Engineer: A lone histidine sits on a strand of our target, small ribosomal subunit protein bS16 from Campylobacterales, in a site that mixes hydrophobic and charged side chains. The binder is a nanobody, numbered sequentially rather than by an antibody scheme.

The target is: MTVIRLTRMGRKKRPFYRLAVTDSRKRRDGGWIELIGHYNPMNEEKTLVVDNERLDYWLSTGAQMSDRVKKITGR

The starting design is: QWQLVESGGGLVQAGGSLRLSCTASGFTSPIYIMGWYRQTAGNEREWVAFIFISGNTTYADSVKGRFTISRDNAKNTVYLQMNSLKPEDTAVYYCAADAEDGDGLSWGQGTPVTVSS

Analyst: Every structure here is a prediction, and each binding outcome is inferred from those structures, not measured.

Engineer: The first mutant has Y32M and F52Y. The binder's Y32, in CDR1, rests on target L35, while its F52, in CDR2, covers target I36, G37, V49, V50 and D51. What happens?

Analyst: It is predicted to bind far worse than the start, with no reliable pose. Losing one ring or adding a hydroxyl to the other may spoil hydrophobic packing.

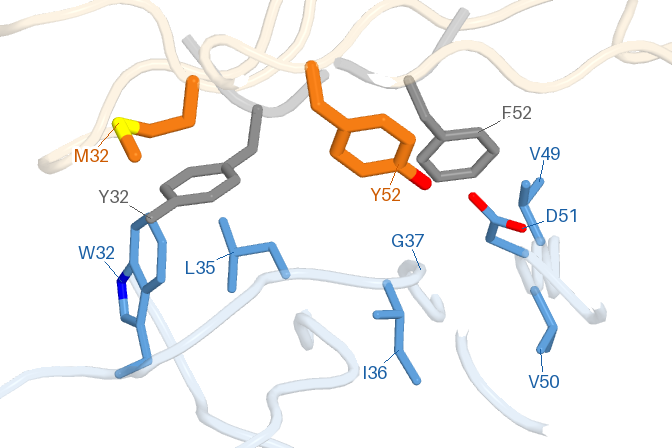
Y32M and F52Y near target L35, I36 and V49, with old side chains gray, new ones orange and target residues blue. Here and below, any dashes link polar atoms that lie close in one sampled model; the description keeps to bonds found in a majority of the models.

Engineer: What about F50S with N56K in CDR2? F50 lies against target V49, and N56 hydrogen-bonds to target D51 and E53.

Analyst: The pair is predicted to diminish binding sharply, and the placement becomes uncertain. Lysine might suit those acids, but perhaps cannot make up for the lost ring and amide.

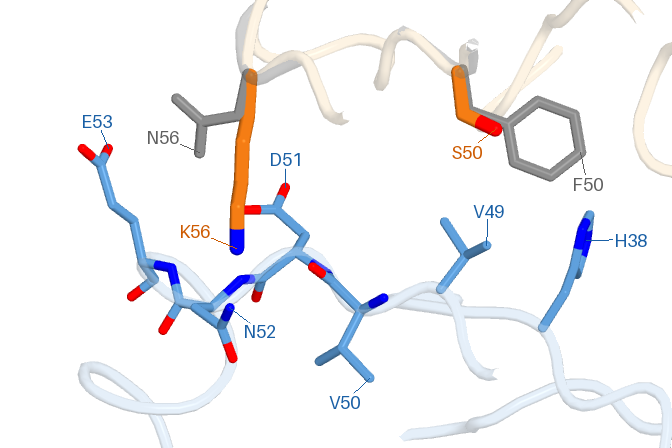
F50S and N56K, overlaid on the earlier pose, near target V49, D51 and E53.

Engineer: Suppose F52Y, over that same hydrophobic patch, comes with E100Y in CDR3, where the glutamate leans on target W32.

Analyst: This mutant is predicted to bind worse, with no dependable pose. Suspicion falls on the recurring F52Y, though neither mutant isolates it.

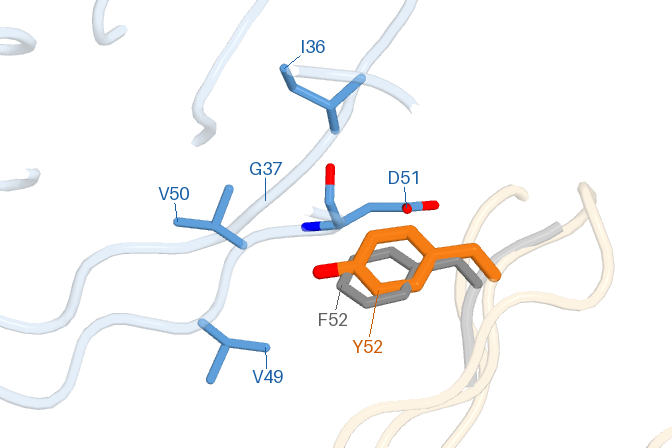
F52Y beside target I36, G37, V49, V50 and D51.

Engineer: And S54D with L105D? The binder's S54 hydrogen-bonds to target D51, and its L105 sits against target F16 and H38.

Analyst: That is computed to be highly unfavorable, and no clear pose emerges. One new carboxylate would face an acid and the other an aromatic patch, so either could be costly.

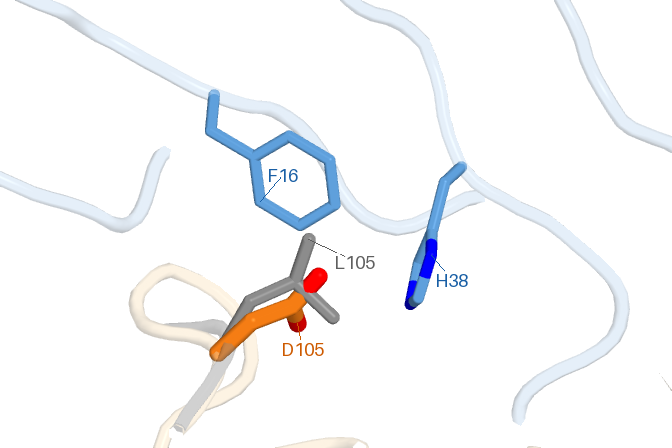
L105D, overlaid on the earlier pose, beside target F16 and H38.

Engineer: In CDR3, D103 makes a backbone-to-backbone hydrogen bond with target G10. What does D103N do?

Analyst: Predicted binding is essentially unchanged, so the start remains the current lead. N103 only grazes target G10, R11 and R18, while binder F50 picks up target H38. The charge at 103 seems dispensable.

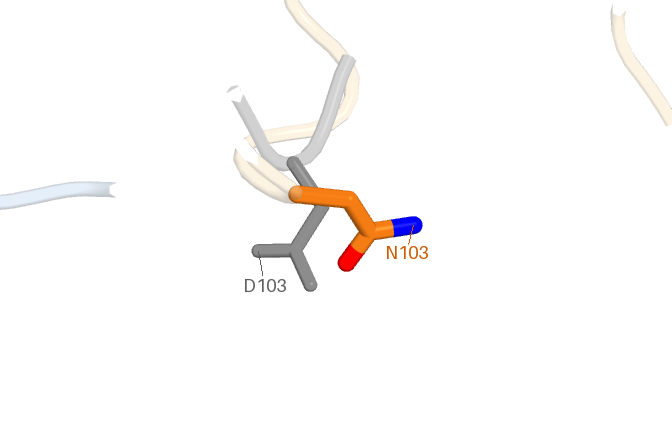
D103N, with no target residue near enough to draw.

Engineer: Next come D98E and A99T in CDR3. D98 forms a salt bridge with target R18, and the backbone of A99 hydrogen-bonds to that arginine.

Analyst: Together they are predicted to improve binding, and both enter the current lead. The links to R18 persist, and E98 also packs against target F16 and R18 and hydrogen-bonds to target H38. In the binder's framework, E44 gains a bond to the backbone of target E44, and the backbone of W47 to target E45. Glutamate's longer reach may help, though threonine could contribute.

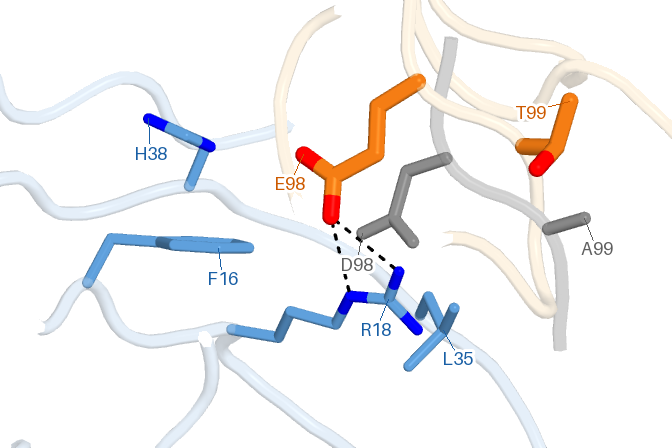
D98E and A99T near target F16, R18 and H38.

Engineer: Then E98L, replacing the glutamate that now engages target F16, R18 and H38?

Analyst: It is predicted to impair binding. L98 contacts target F16 and H38, but the salt bridge goes, as does the bond from binder T99 to target R18. In this background, packing apparently does not repay the lost polar contacts.

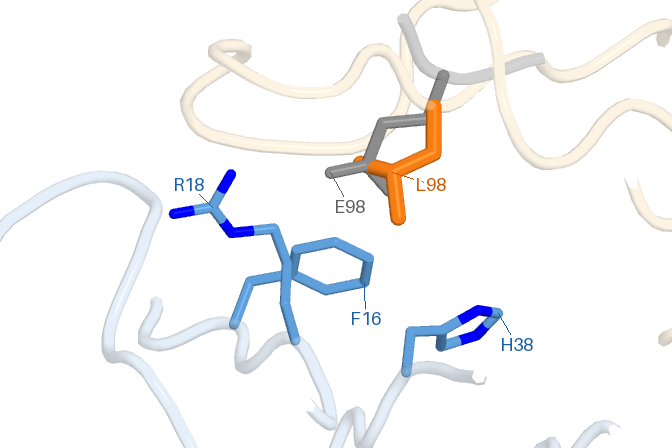
E98L beside target F16, R18 and H38.

Engineer: How about I33Y, T99I and G102R together? I33, in CDR1, only brushes target H38 and V49, and the other two bond to target R18 through their backbones.

Analyst: The trio is predicted to boost binding and is carried forward. Y33 lies against target G37 and H38 and hydrogen-bonds to the histidine, as binder Y37 now does. R102 keeps the backbone bond, while I99 has no stable contact. Fuller engagement of H38 is a plausible cause, but no single change can be credited.

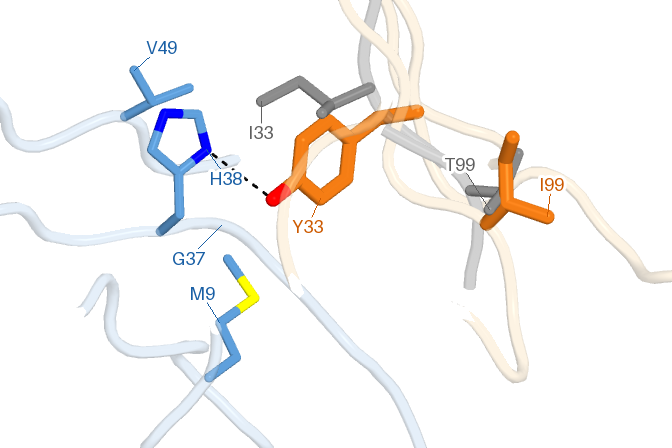
I33Y and T99I near target M9, G37 and H38.

Engineer: Now take Y33H, E98Y and D103Y. In the current lead, Y33 engages target G37 and H38, E98 meets target R18 and L35, and D103 bonds to the backbone of target G10.

Analyst: The combination is computed to be unfavorable. Y98 contacts target M9, R18 and L35, with a hydrogen bond replacing the salt bridge, and Y103 reaches target R11. H33 hardly meets G37 and H38, so the shorter ring may be part of the cost.

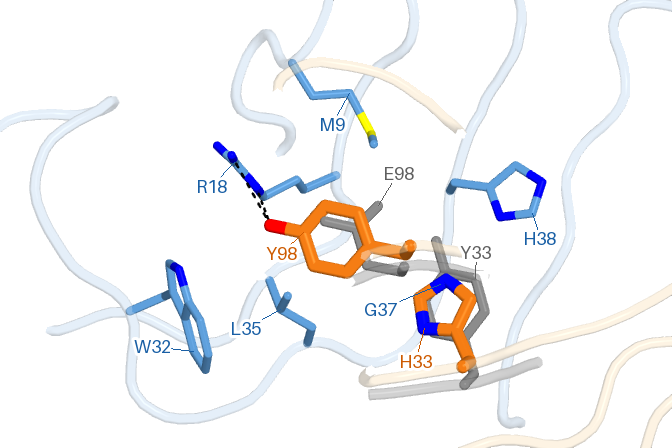
Y33H and E98Y near target M9, R18, G37 and H38.

Engineer: What of Y33E alone, exchanging the ring on target G37 and H38 for an acid?

Analyst: It is predicted to bind far worse, without a trustworthy pose. With binder E98 present, another carboxylate in this region may be poorly tolerated.

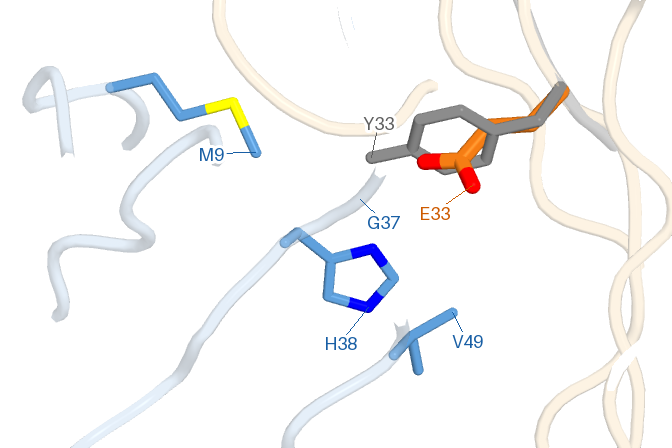
Y33E, overlaid on the earlier pose, near target G37, H38 and V49.

Engineer: And Y33E with E98L, replacing both that ring and the glutamate paired with target R18?

Analyst: This mutant is predicted to bind better and becomes the current lead, although each change was unfavorable when made singly. E33 packs against target G37 and H38 and hydrogen-bonds to H38, while L98 meets target M9, F16 and R18. Perhaps the region accepts an acid at either position but not at both, so one change alters what the other is worth.

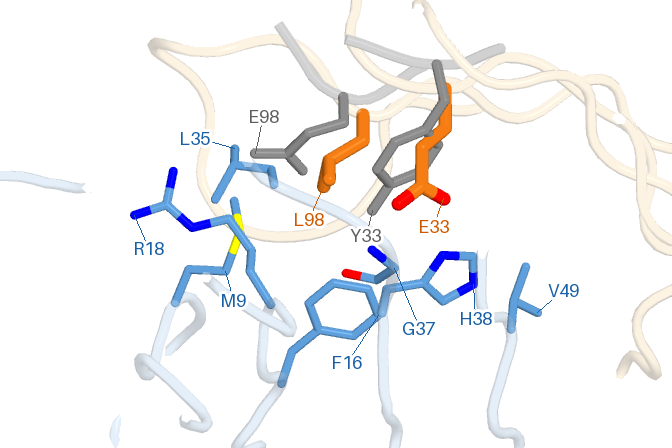
Y33E and E98L among target M9, F16, R18, G37 and H38.

Engineer: From there, what do Y32L and E33N do? Binder Y32 rests on target W32 and L35, and E33 bonds to target H38.

Analyst: They are predicted to diminish binding greatly. L32 just skims target R18 and L35, and N33 makes no lasting contact. Both shorter side chains probably fall short of their partners.

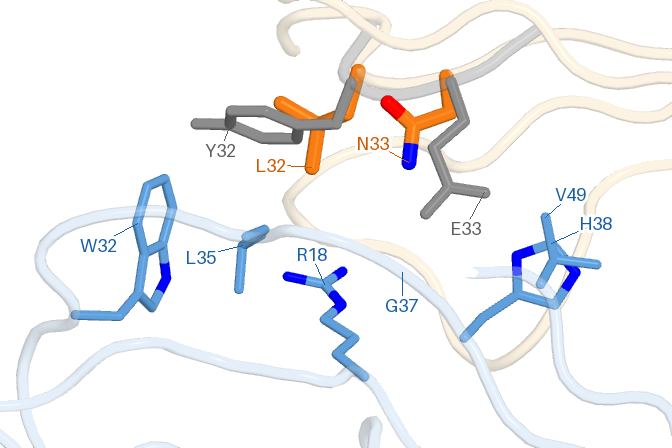
Y32L and E33N near target W32, L35 and H38.

Engineer: Binder F52 now sits on target V49, V50 and D51. How does F52W fare?

Analyst: It is computed to be strongly unfavorable, leaving the pose unresolved. The indole may be too bulky for the space phenylalanine fills.

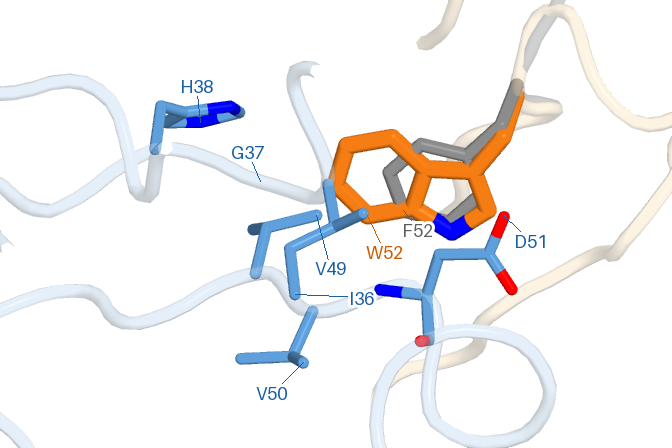
F52W, overlaid on the earlier pose, by target V49, V50 and D51.

Engineer: And F52H, a smaller ring against those same residues?

Analyst: That too is predicted to bind far worse, with no settled placement. Histidine is more polar, which suggests that this patch needs hydrophobicity as well as fit.

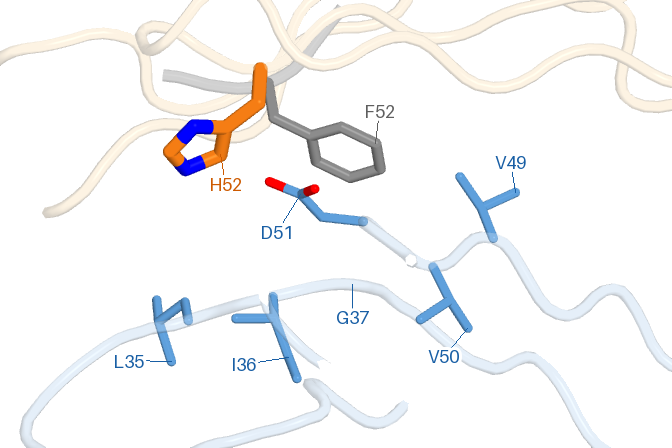
F52H, overlaid on the earlier pose, by target I36, V49 and D51.

Engineer: Consider Y32L with F52K, changing the rings that cover target W32 and L35 and target V49 through D51.

Analyst: The changes are predicted to impair binding severely, and the contacts cannot be assigned reliably. Removing both rings while putting a charge beside valines is probably expensive.

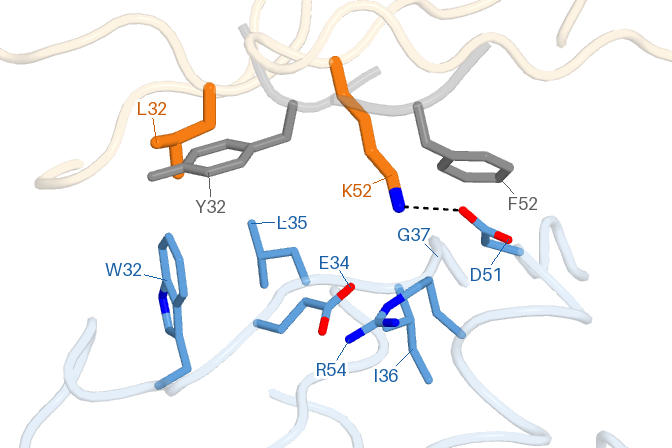
Y32L and F52K near target W32, L35, I36 and D51.

Engineer: What about F52I, N56V and D103G? F52 covers that strand, N56 bonds to target D51 and touches target E53, and D103 only grazes target M9 and G10.

Analyst: This mutant is predicted to bind much worse and has no convincing pose. Isoleucine may not reproduce a flat ring's packing, and valine's side chain cannot hydrogen-bond, but the effects are not separable.

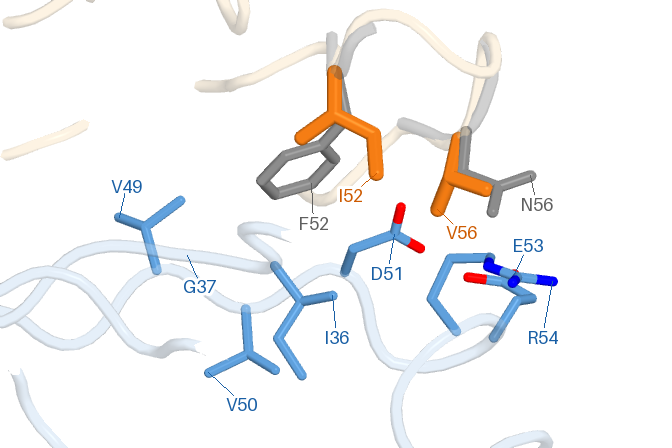
F52I and N56V, overlaid on the earlier pose, near target V49, D51 and E53.

Engineer: Then S54D with G104I? Binder S54 bonds to target D51 and touches target R54, while G104 lightly meets target M9, G10 and F16.

Analyst: The pair is computed to be very unfavorable, with its position on the target uncertain. Aspartate may repel D51, and isoleucine may distort CDR3 where glycine allowed flexibility.

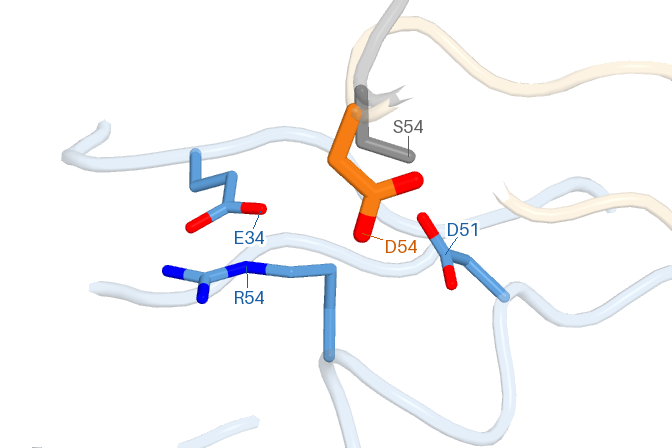
S54D, overlaid on the earlier pose, near target E34, D51 and R54.

Engineer: How do N56Y and G104V compare, replacing the amide on target D51 and E53 and that same lightly touching glycine?

Analyst: They are predicted to diminish binding steeply. Y56 lies along target D51, N52 and E53, and V104 contacts target G10, but the hydrogen bond from position 56 to D51 is gone. That loss, or strain in CDR3, may outweigh the added packing.

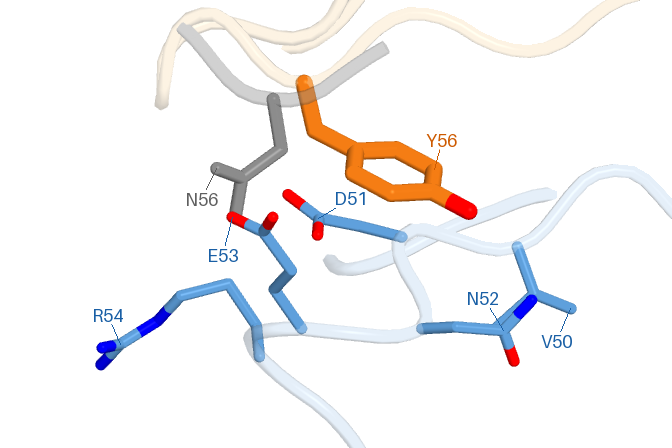
N56Y beside target D51, N52 and E53.

Engineer: Binder I99 has no consistent target contact. What does I99T do?

Analyst: The return to threonine is predicted to improve binding, and it is kept. T99 merely brushes target M9, the backbone of binder W47 gains a bond to target E45, and binder L98 loses contact with target R18. These contacts do not clearly explain the gain.

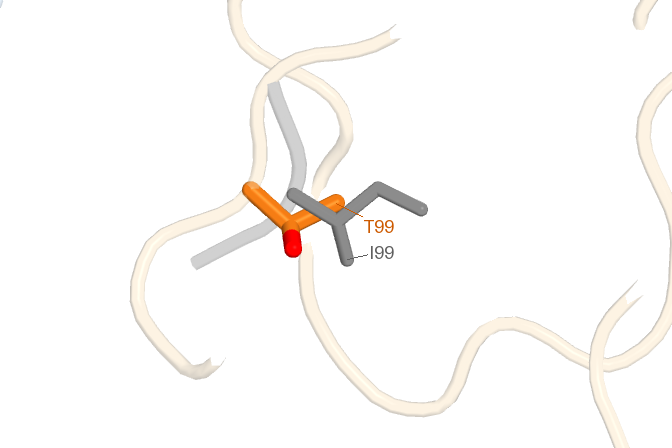
I99T, with no target residue within drawing distance.

Engineer: Which design is best overall?

Analyst: That last mutant, which is predicted to bind far better than the start and has a confidently modelled interface. Its net changes are I33E, D98L, A99T and G102R.

Its sequence is: QWQLVESGGGLVQAGGSLRLSCTASGFTSPIYEMGWYRQTAGNEREWVAFIFISGNTTYADSVKGRFTISRDNAKNTVYLQMNSLKPEDTAVYYCAALTEDRDGLSWGQGTPVTVSS

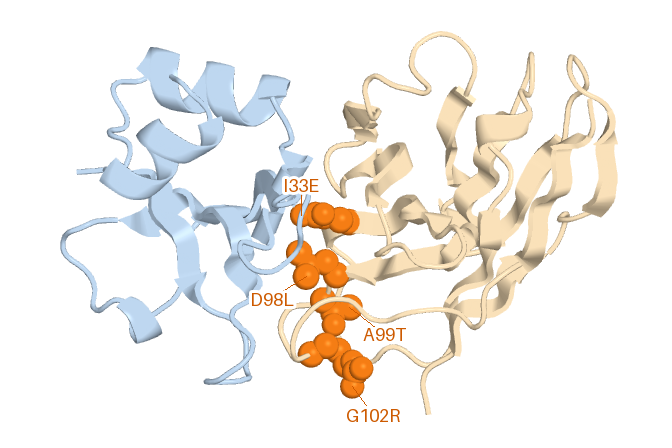
The whole final complex, with the target pale blue, the binder pale orange and side chains that differ from the start as orange spheres.

Engineer: So what does this target want from a binder?

Analyst: The predictions favor hydrophobic cover over the target's strands, with hydrogen bonds to target H38 and D51. In CDR2, that means phenylalanine at 52 against target V49 through D51, where tryptophan and histidine are each strongly disfavored. The best design also keeps F50 on target H38 and V49, and small, neutral hydrogen-bonding side chains, S54 and N56, at target D51. Binder Y32 covers target W32 and L35, and binder L105 covers target F16 and H38. The case for those five is less direct, since they change only in combination.

Binder positions 33 and 98 are best chosen together. The predictions favor a side chain at 33 long enough to hydrogen-bond to target H38: tyrosine alongside E98 or, better, glutamate alongside L98, which rests on target M9. In the latter background they prefer threonine to isoleucine at 99. The framework takes part too, with binder Y37 bonding to target H38 and binder W47 lying on target T47 and V49.

They argue against acids at both 33 and 98 and, more tentatively, against an acid at 54 or 105, removing the rings at 32 or 50, and branched side chains in place of the binder's G104.